Editing a nanobody against Weissella acylphosphatase

The target was acylphosphatase from Weissella: MTIQAIQVQVTGRVQGVGFRYFVKLEAKRLGLVGSATNQADGSVLALAQGEETVLADFIDFLTHRQPAPYGRVDAVQQKIVAVNPQLTRFETH

The starting nanobody, numbered sequentially along the chain: QVQLQESGGGLVQAGGSLKLSCTASGLTNEILNMGWFRQIARKKREFVASISALSGRTNYLDSVKGRFIISRDDAKNTLYLQMNSLKPEDTAVYYCAAARTLRLSTRPEDYDYWGQGTQVTVSS

Predicted starting complex, target first:
């Protein structure tokens, strides 16, 4: 198993609607570590570390599932980032 | 805003070898998968090989397995296709492609960025 890391910027109505809570739940279900952080521009920045196929499932979740009933994901943009081996859980900020 | 530039095509006799290159520029950190497709005139683009930018996992068209090797040089943002034991049926325009989705795909419509193509001609 090779651990990889991605960063995903999520834009839309994603702050103040419980979105980070739903992201944390899905990340924990998938066994990912990382974070979901509100950004000053209204977006959420998700950092996820785990196995590549699980990360693909996480990106699919962010892109398609619309988990926050009072929010809406409009777009996601991802990039490869370095693995941080100190991460042990998924947190919201 | 990724640009792809192929090189290395040409004329080669059957049984010979050729190495294609594809240099990526722009917002290349968005690319999660890269691959090679080929096209004979008036036919659909055919998948040849792909590689994950994240893990390096590869996939090949069955008819090229063992003859073609896909690889990347991350420092140069360059994708390669080493083509060995070439056959006349390998004659085609070869295209470099890149995708922002992590799931590997053999379908051309799943790739976001394309190069201009390079001709490979294998003579008997």
């Amino acid at each position: 198993m090779t651990i990889q890391a991605i960063q995903v910027q999520v834009t839309g109505r994603v702050q103040g609607v419980g979105f980070r809570y739903f992201v944390k739940l899905e990340a924990k279900r998938l066994g990912l570590v990382g974070s979901a952080t509100n950004q000053a521009d209204g977006s959420v920045l998700a950092l996820a570390q785990g196995e590549e196929t699980v990360l693909a499932d996480f990106i699919d979740f962010l892109t398609h599932r619309q988990p926050a009933p009072y929010g809406r994901v409009d777009a996601v943009q991802q990039k490869i980032v370095a693995v941080n081996p100190q991460l042990t859980r998924f947190e919201t900020h | 805003q990724v640009q792809l530039q192929e090189s290395g095509g040409g004329l080669v006799q059957a049984g010979g070898s050729l190495k294609l290159s594809c240099t990526a520029s722009g917002l290349t950190n968005e690319i999660l998968n890269m691959g090679w497709f080929r096209q004979i005139a008036r036919k659909k683009r055919e998948f040849v090989a792909s590689i994950s930018a994240l893990s390096g996992r590869t996939n090949y068209l069955d008819s090229v397995k063992g003859r073609f090797i896909i690889s990347r040089d991350d420092a140069k943002n360059t994708l390669y296709l080493q083509m060995n034991s070439l056959k006349p049926e390998d004659t085609a325009v070869y295209y470099c492609a890149a995708a922002r989705t992590l799931r590997l795909s053999t379908r051309p419509e799943d790739y976001d960025y394309w190069g201009q193509g390079t001709q490979v001609t294998v003579s008997s």

Nothing was measured in a lab; every structure and every effect below was computed.

The first candidate changed S to K at position 52, in the binder's CDR2, where the serine hydrogen-bonded to E52 on a target helix. The edit appeared to compromise predicted binding, and the starting design remained the template. The complex could not be modeled reliably. Lysine might have paired with the glutamate, but it was probably too long for a spot where serine already reached.

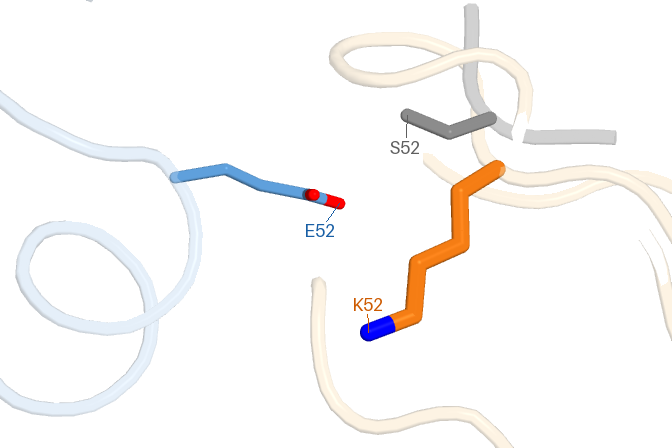
S to K at binder position 52 beside target E52, with the old side chain gray, the new one orange and the target blue, as in all close-ups. Here and below, any dashes link polar atoms that lie close in one sampled model; a bond that most other predictions lack is treated as absent in the text.

The next edit was L to F at position 102, in CDR3. The leucine lay against target helix residues E52, L55 and A56. As modeled, the change impaired binding, and it was dropped. No dependable placement emerged, perhaps because a rigid ring could not fit where the branched leucine had.

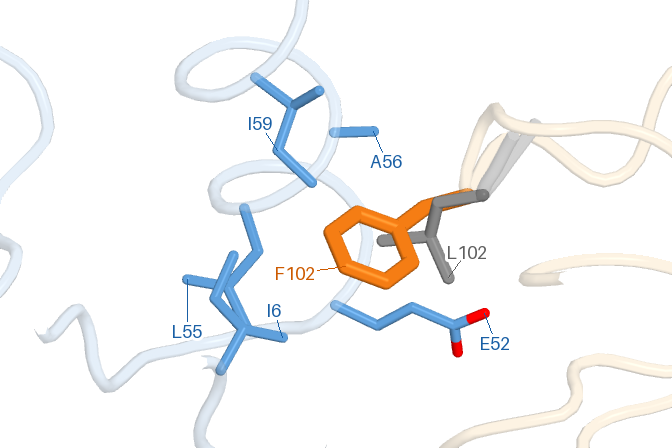
L to F at binder position 102, with target I6, E52, L55, A56 and I59.

Another candidate changed L to E at position 102, the leucine resting on target E52, L55 and A56. Predicted binding fell, so the leucine stayed. The binder's placement was again uncertain. A carboxylate is costly to bury against nonpolar side chains, and the target's E52 may also have repelled it.

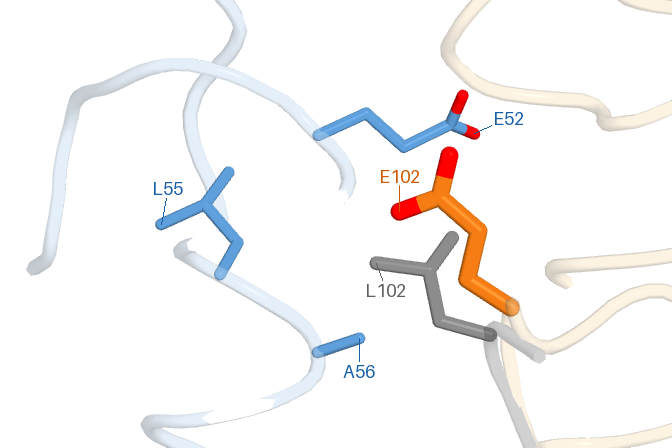
L to E at binder position 102, overlaid on the earlier design's pose, with target E52, L55 and A56.

In CDR1, I went to S at position 31, where the isoleucine only grazed I80 on a target strand. This variant was expected to bind far more tightly, and it became the template. S31 hydrogen-bonded to target Q78, including backbone to backbone, bonded to the backbone of I80, and lay against K79 and I80. Binder N29 gained a hydrogen bond to target K79, and binder E30 reached Q77. Binder L32 let go of Q78 and I80, while binder L54 traded target I6 for E52. The small serine probably let the loop come close enough to pair with the strand's backbone.

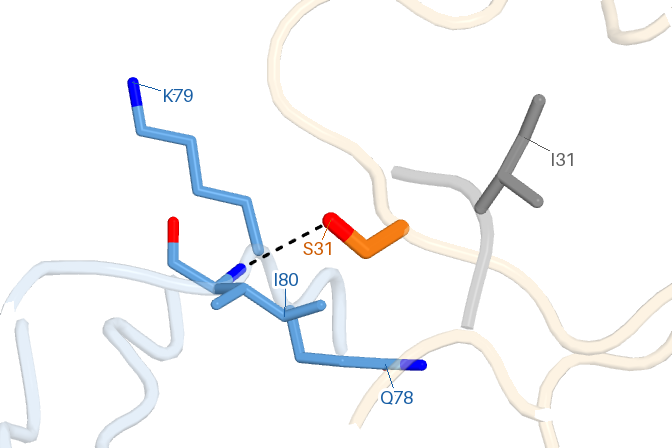
I to S at binder position 31, with target Q78, K79 and I80.

Next came E to F at position 30, the CDR1 glutamate that now rested against target Q77. In the prediction, the edit appeared to weaken binding, and it was not kept. F30 found no lasting partner. Binder N29 lost its bond to target K79, and S31 lost a hydrogen bond to Q78 and its contact with K79. The ring seemed ill suited to this polar spot and may have unsettled the loop.

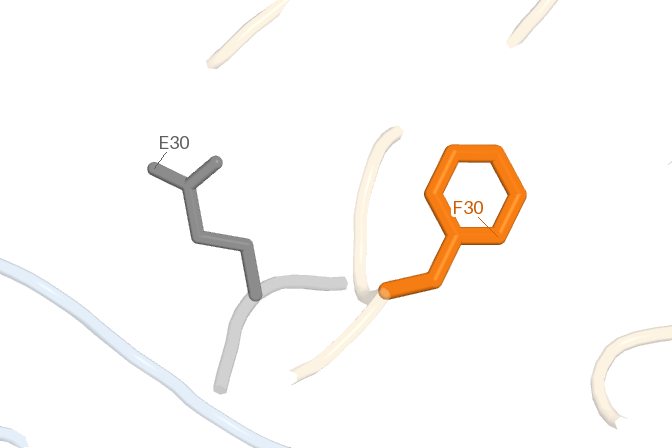
E to F at binder position 30, with the old binder overlaid on the new pose and no target residue near enough to draw.

The following candidate changed E to Q at position 30, again replacing the glutamate beside target Q77. The modeled effect was enhanced binding, and this became the template. Q30 touched the same residue, so the contacts did not explain the gain. Possibly a neutral amide of the same size kept the polar fit while shedding a charge that had no salt-bridge partner.

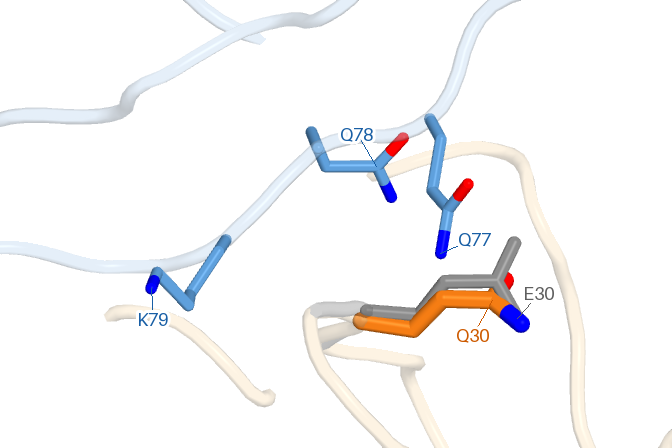
E to Q at binder position 30, with target Q77, Q78 and K79.

In CDR3, T went to D at position 101, where the threonine brushed target D60. Computed binding dropped, and the template stood. D101 held no consistent contact, binder L102 lost target I6, and binder R103 lost A56. Repulsion between the two aspartates probably nudged the loop away from the helix.

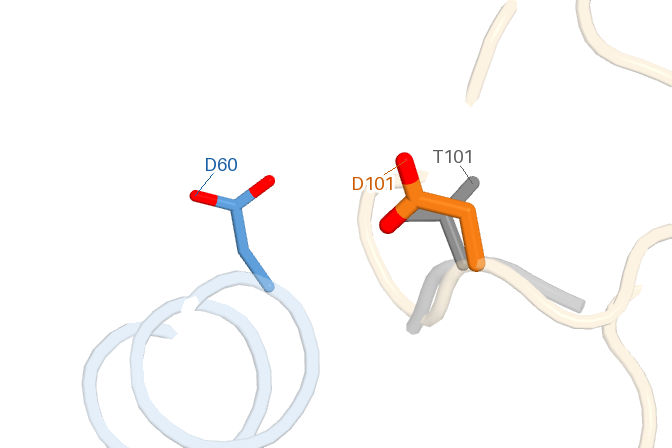
T to D at binder position 101, with target D60.

The next candidate changed S to G at position 55, a CDR2 serine that hydrogen-bonded to target E52. It was predicted to bind much less tightly than the template and was set aside. G55 made only faint contact with target Q4 and E52, and binder R103 came off A56. Losing the hydroxyl removed a bond to the glutamate, and glycine may also have loosened the loop.

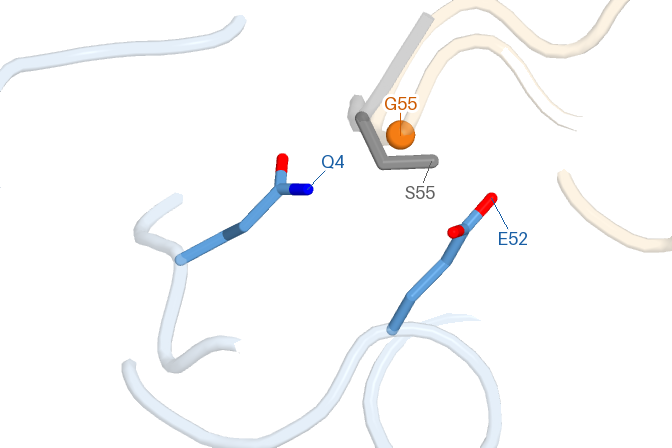
S to G at binder position 55, with target Q4 and E52.

Next door, L went to N at position 54. This leucine nestled among target Q4, E52, L55 and I80, between strands and helix, and shared a backbone hydrogen bond with Q4. The edit appeared to compromise modeled binding severely, so it was discarded. No trustworthy arrangement of the complex was found. Asparagine is shorter and polar, and probably could not replace the leucine's hydrophobic contact.

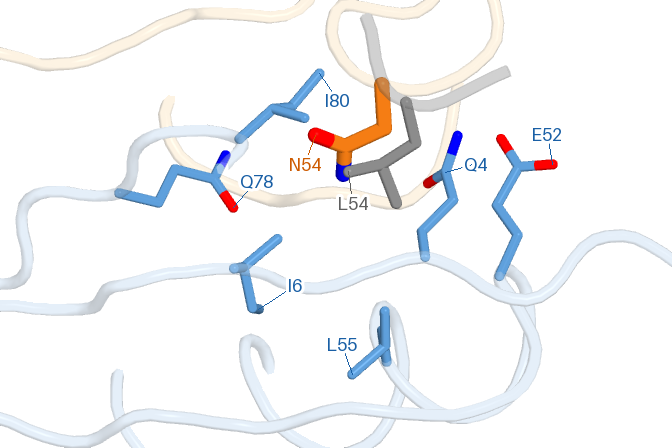
L to N at binder position 54, with target Q4, I6, E52, L55, Q78 and I80.

L to F at position 102 was then tried on the current template, in which the leucine touched target I6, A56, I59 and Q78. The prediction was a large impairment, and leucine was retained. F102 touched the same residues, and binder T101 even gained a hydrogen bond to target D60. The contacts did not account for the loss, though the ring may have crowded the groove between helix and strands.

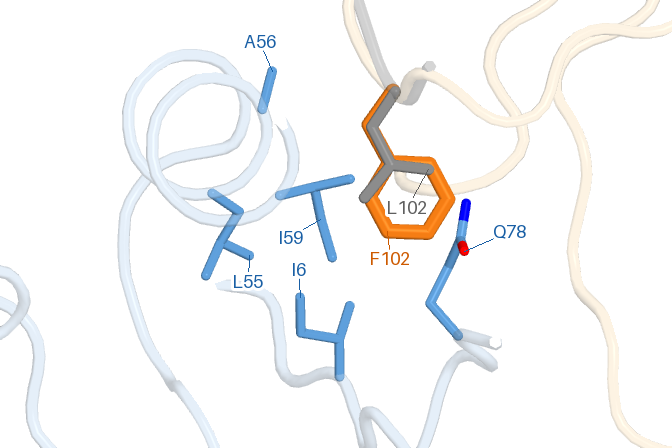
L to F at binder position 102, with target I6, L55, A56, I59 and Q78.

Back in CDR2, a candidate changed R to G at position 57, whose arginine formed a salt bridge with target E52. Binding declined in the model, and the arginine stayed. G57 had no persistent contact with the target. The missing charge pair was the likely cause, suggesting that it added to the hold that binder S52 and S55 had on the same glutamate.

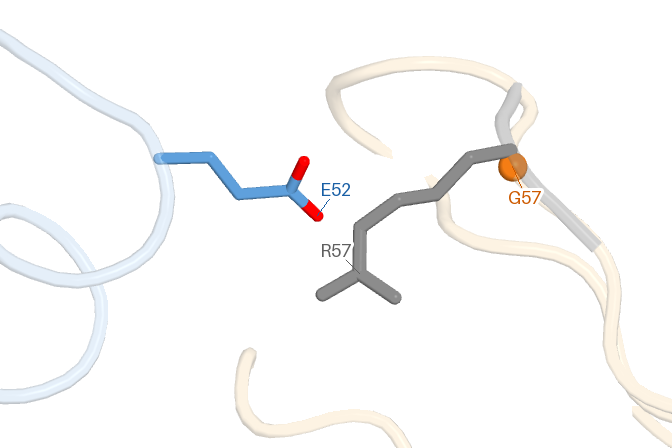
R to G at binder position 57, with target E52.

The next edit was S to Q at position 31. The serine hydrogen-bonded to target Q78 and the backbone of I80, and lay against K79. This variant was expected to bind far more weakly and was not carried forward. Q31 touched I80 and still bonded to its backbone, but the links to Q78 and K79 were gone, as was binder R103's contact with A56. Like the original isoleucine, glutamine was probably too large to let the backbones meet.

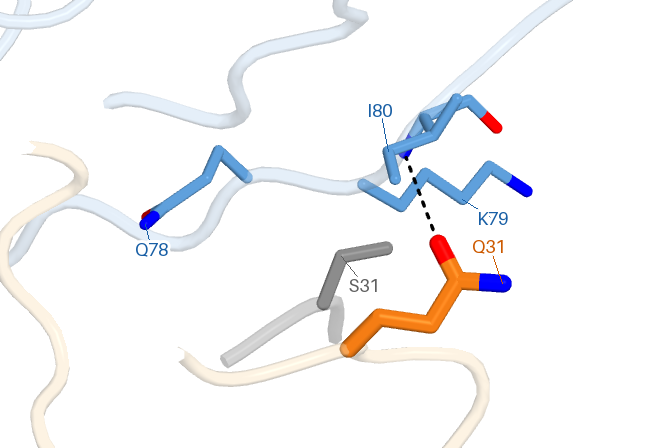
S to Q at binder position 31, with target Q78, K79 and I80.

In CDR3, R went to Y at position 103. The arginine touched A56 and formed salt bridges with D57 and D60 on the target helix. The edit appeared to boost predicted binding, and the candidate became the template. Y103 lay across all of these residues and hydrogen-bonded to D57, while target I6 switched its contact from binder L102 to L54. A broad ring against the helix may have been worth more than salt bridges, which often contribute little when exposed to water.

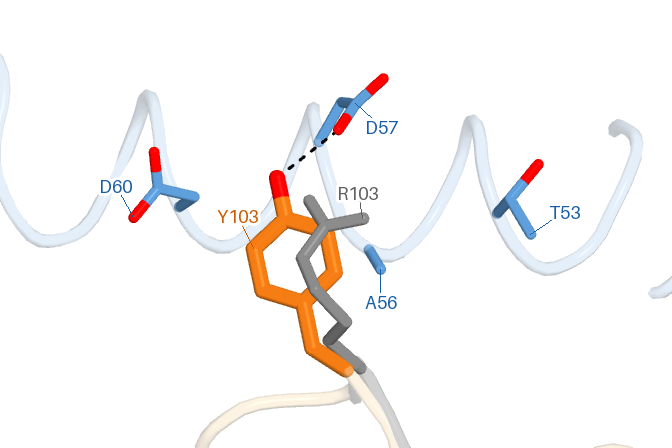
R to Y at binder position 103, with target T53, A56, D57 and D60.

Another candidate changed L to G at position 54, where the leucine now touched target Q4, I6, E52, L55 and I80. Modeled binding was greatly impaired, and the template was unchanged. The binder could not be placed with any certainty. Together with the asparagine result, this suggested that the hollow needed filling with a sizable nonpolar side chain.

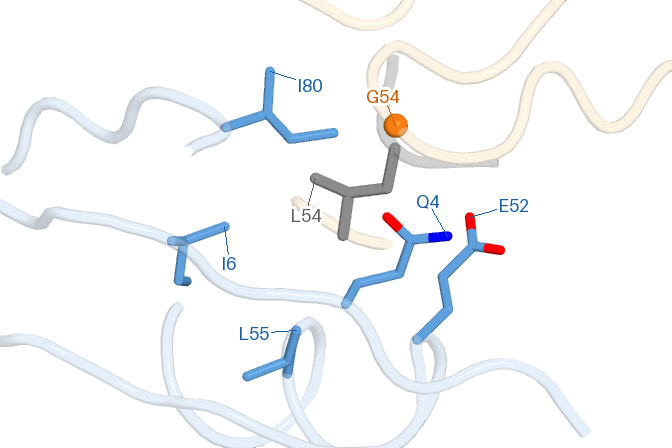
L to G at binder position 54, overlaid on the earlier design's pose, with target Q4, I6, E52, L55 and I80.

L to F at position 102 was tried again, now with Y103 alongside and the leucine against target A56, I59 and Q78. Computed binding fell steeply, and the edit was dropped. The modeled complex was unreliable. Phenylalanine had lost on each template and glutamate had lost too, so this site seemed to select for leucine's shape as well as its nonpolar character.

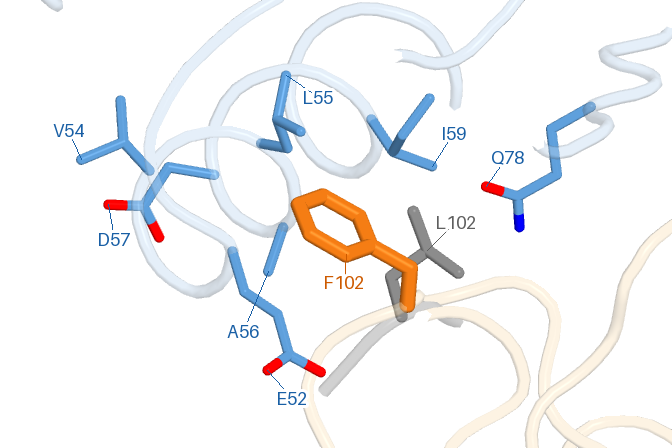
L to F at binder position 102, with target E52, V54, L55, A56, D57, I59 and Q78.

In CDR2, A went to L at position 53, where the alanine made only glancing contact with target I80. The variant was predicted to bind much less tightly, so alanine stayed. No convincing binding mode was found, which left the cause unclear. The extra bulk may have distorted the loop that positions binder S52, L54 and S55.

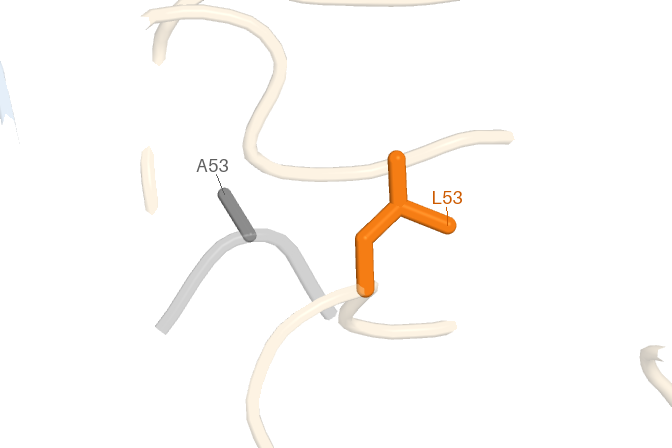
A to L at binder position 53, with no target residue near enough to draw.

The next candidate changed S to H at position 52, the serine hydrogen-bonded to target E52. In the model this appeared to compromise binding heavily, and it was not kept. The complex had no well-defined arrangement. Histidine, like lysine, can donate a hydrogen bond, so size was the likelier problem for both.

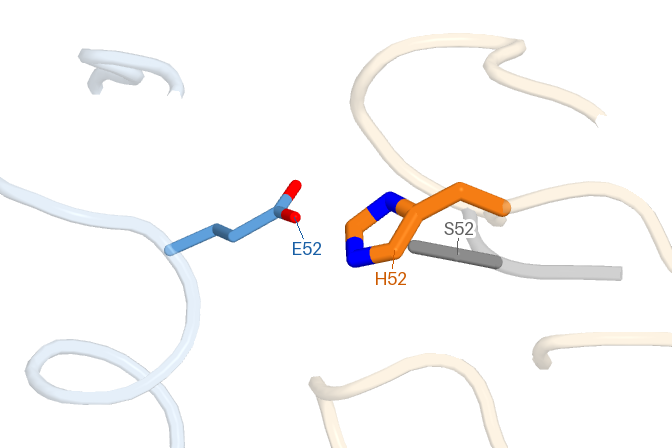
S to H at binder position 52, with target E52.

In CDR1, N went to R at position 29, where the asparagine lightly touched target Q77, Q78 and K79. The predicted effect was a large loss of binding, and the template stood. R29 only skimmed Q78 and K79, while binder S31 gained contact with I80. These small shifts explained little, though a positive charge beside the target's K79 may have been unfavorable.

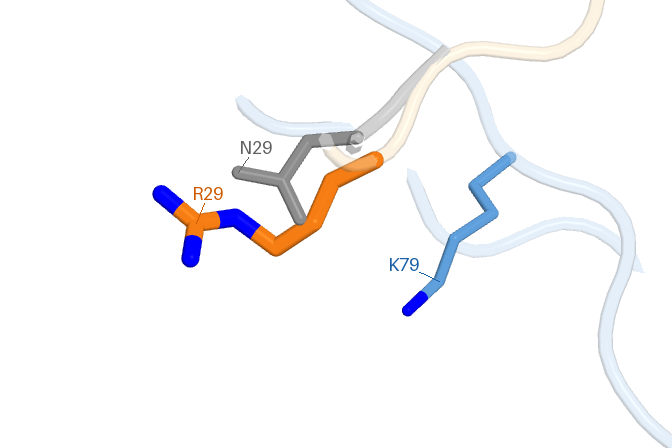
N to R at binder position 29, with target K79.

Y then went to K at position 103, where the tyrosine covered target A56, D57 and D60 and hydrogen-bonded to D57. Modeled binding dropped, and tyrosine was retained. K103 formed salt bridges with both aspartates and lay against D60, but did not touch A56. Binder L54 lost target I6 and regained a backbone hydrogen bond with Q4. With arginine and lysine both trailing tyrosine, covering the helix seemed to matter more than matching its charge.

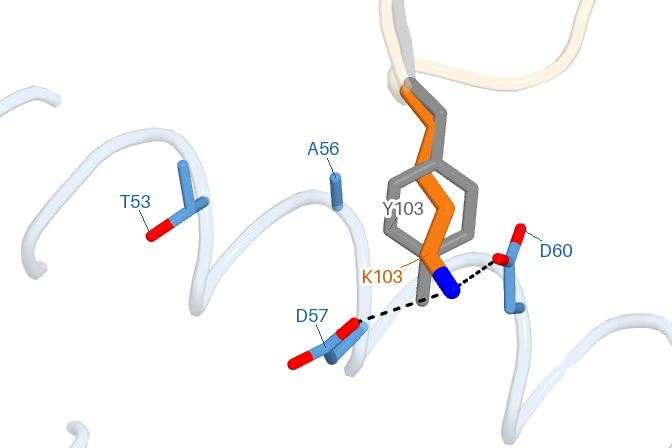
Y to K at binder position 103, with target T53, A56, D57 and D60.

The best design carried Q at position 30, S at position 31 and Y at position 103. It was predicted to bind far better than the starting nanobody, and its interface was modeled with confidence.

Its sequence was: QVQLQESGGGLVQAGGSLKLSCTASGLTNQSLNMGWFRQIARKKREFVASISALSGRTNYLDSVKGRFIISRDDAKNTLYLQMNSLKPEDTAVYYCAAARTLYLSTRPEDYDYWGQGTQVTVSS

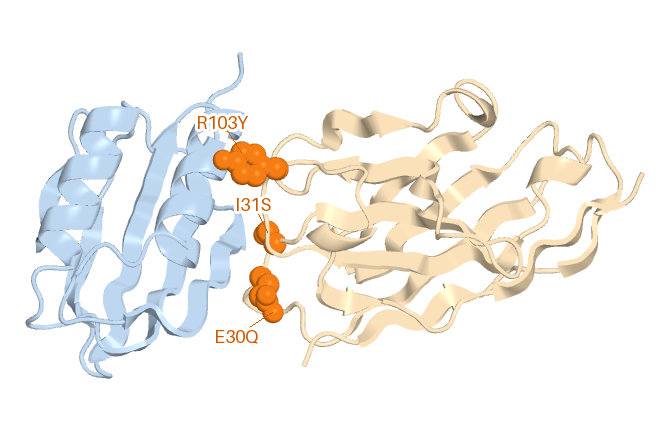
The whole final complex, with the target pale blue, the binder pale orange and the side chains that differ from the start as orange spheres.

Along the target strand from Q77 to I80, the predictions favored close backbone pairing with CDR1. That called for a small serine at binder position 31, the largest predicted gain, and a neutral polar glutamine at 30. Binder R100 also shared a backbone hydrogen bond with target Q78, though it was never varied. Between the strands and the helix, the predictions favored leucines at binder positions 54 and 102, the first against target Q4, I6, L55 and I80 and the second against A56, I59 and Q78. Target E52 was best served by serines at binder positions 52 and 55 and an arginine at 57. Over target A56, D57 and D60, tyrosine at binder position 103 was preferred to a positive charge.

The predictions argued against bulk at binder positions 31, 52 and 53, phenylalanine at 30 or 102, acids at 101 or 102, arginine at 29, a short polar residue at 54, and glycine at 54, 55 or 57.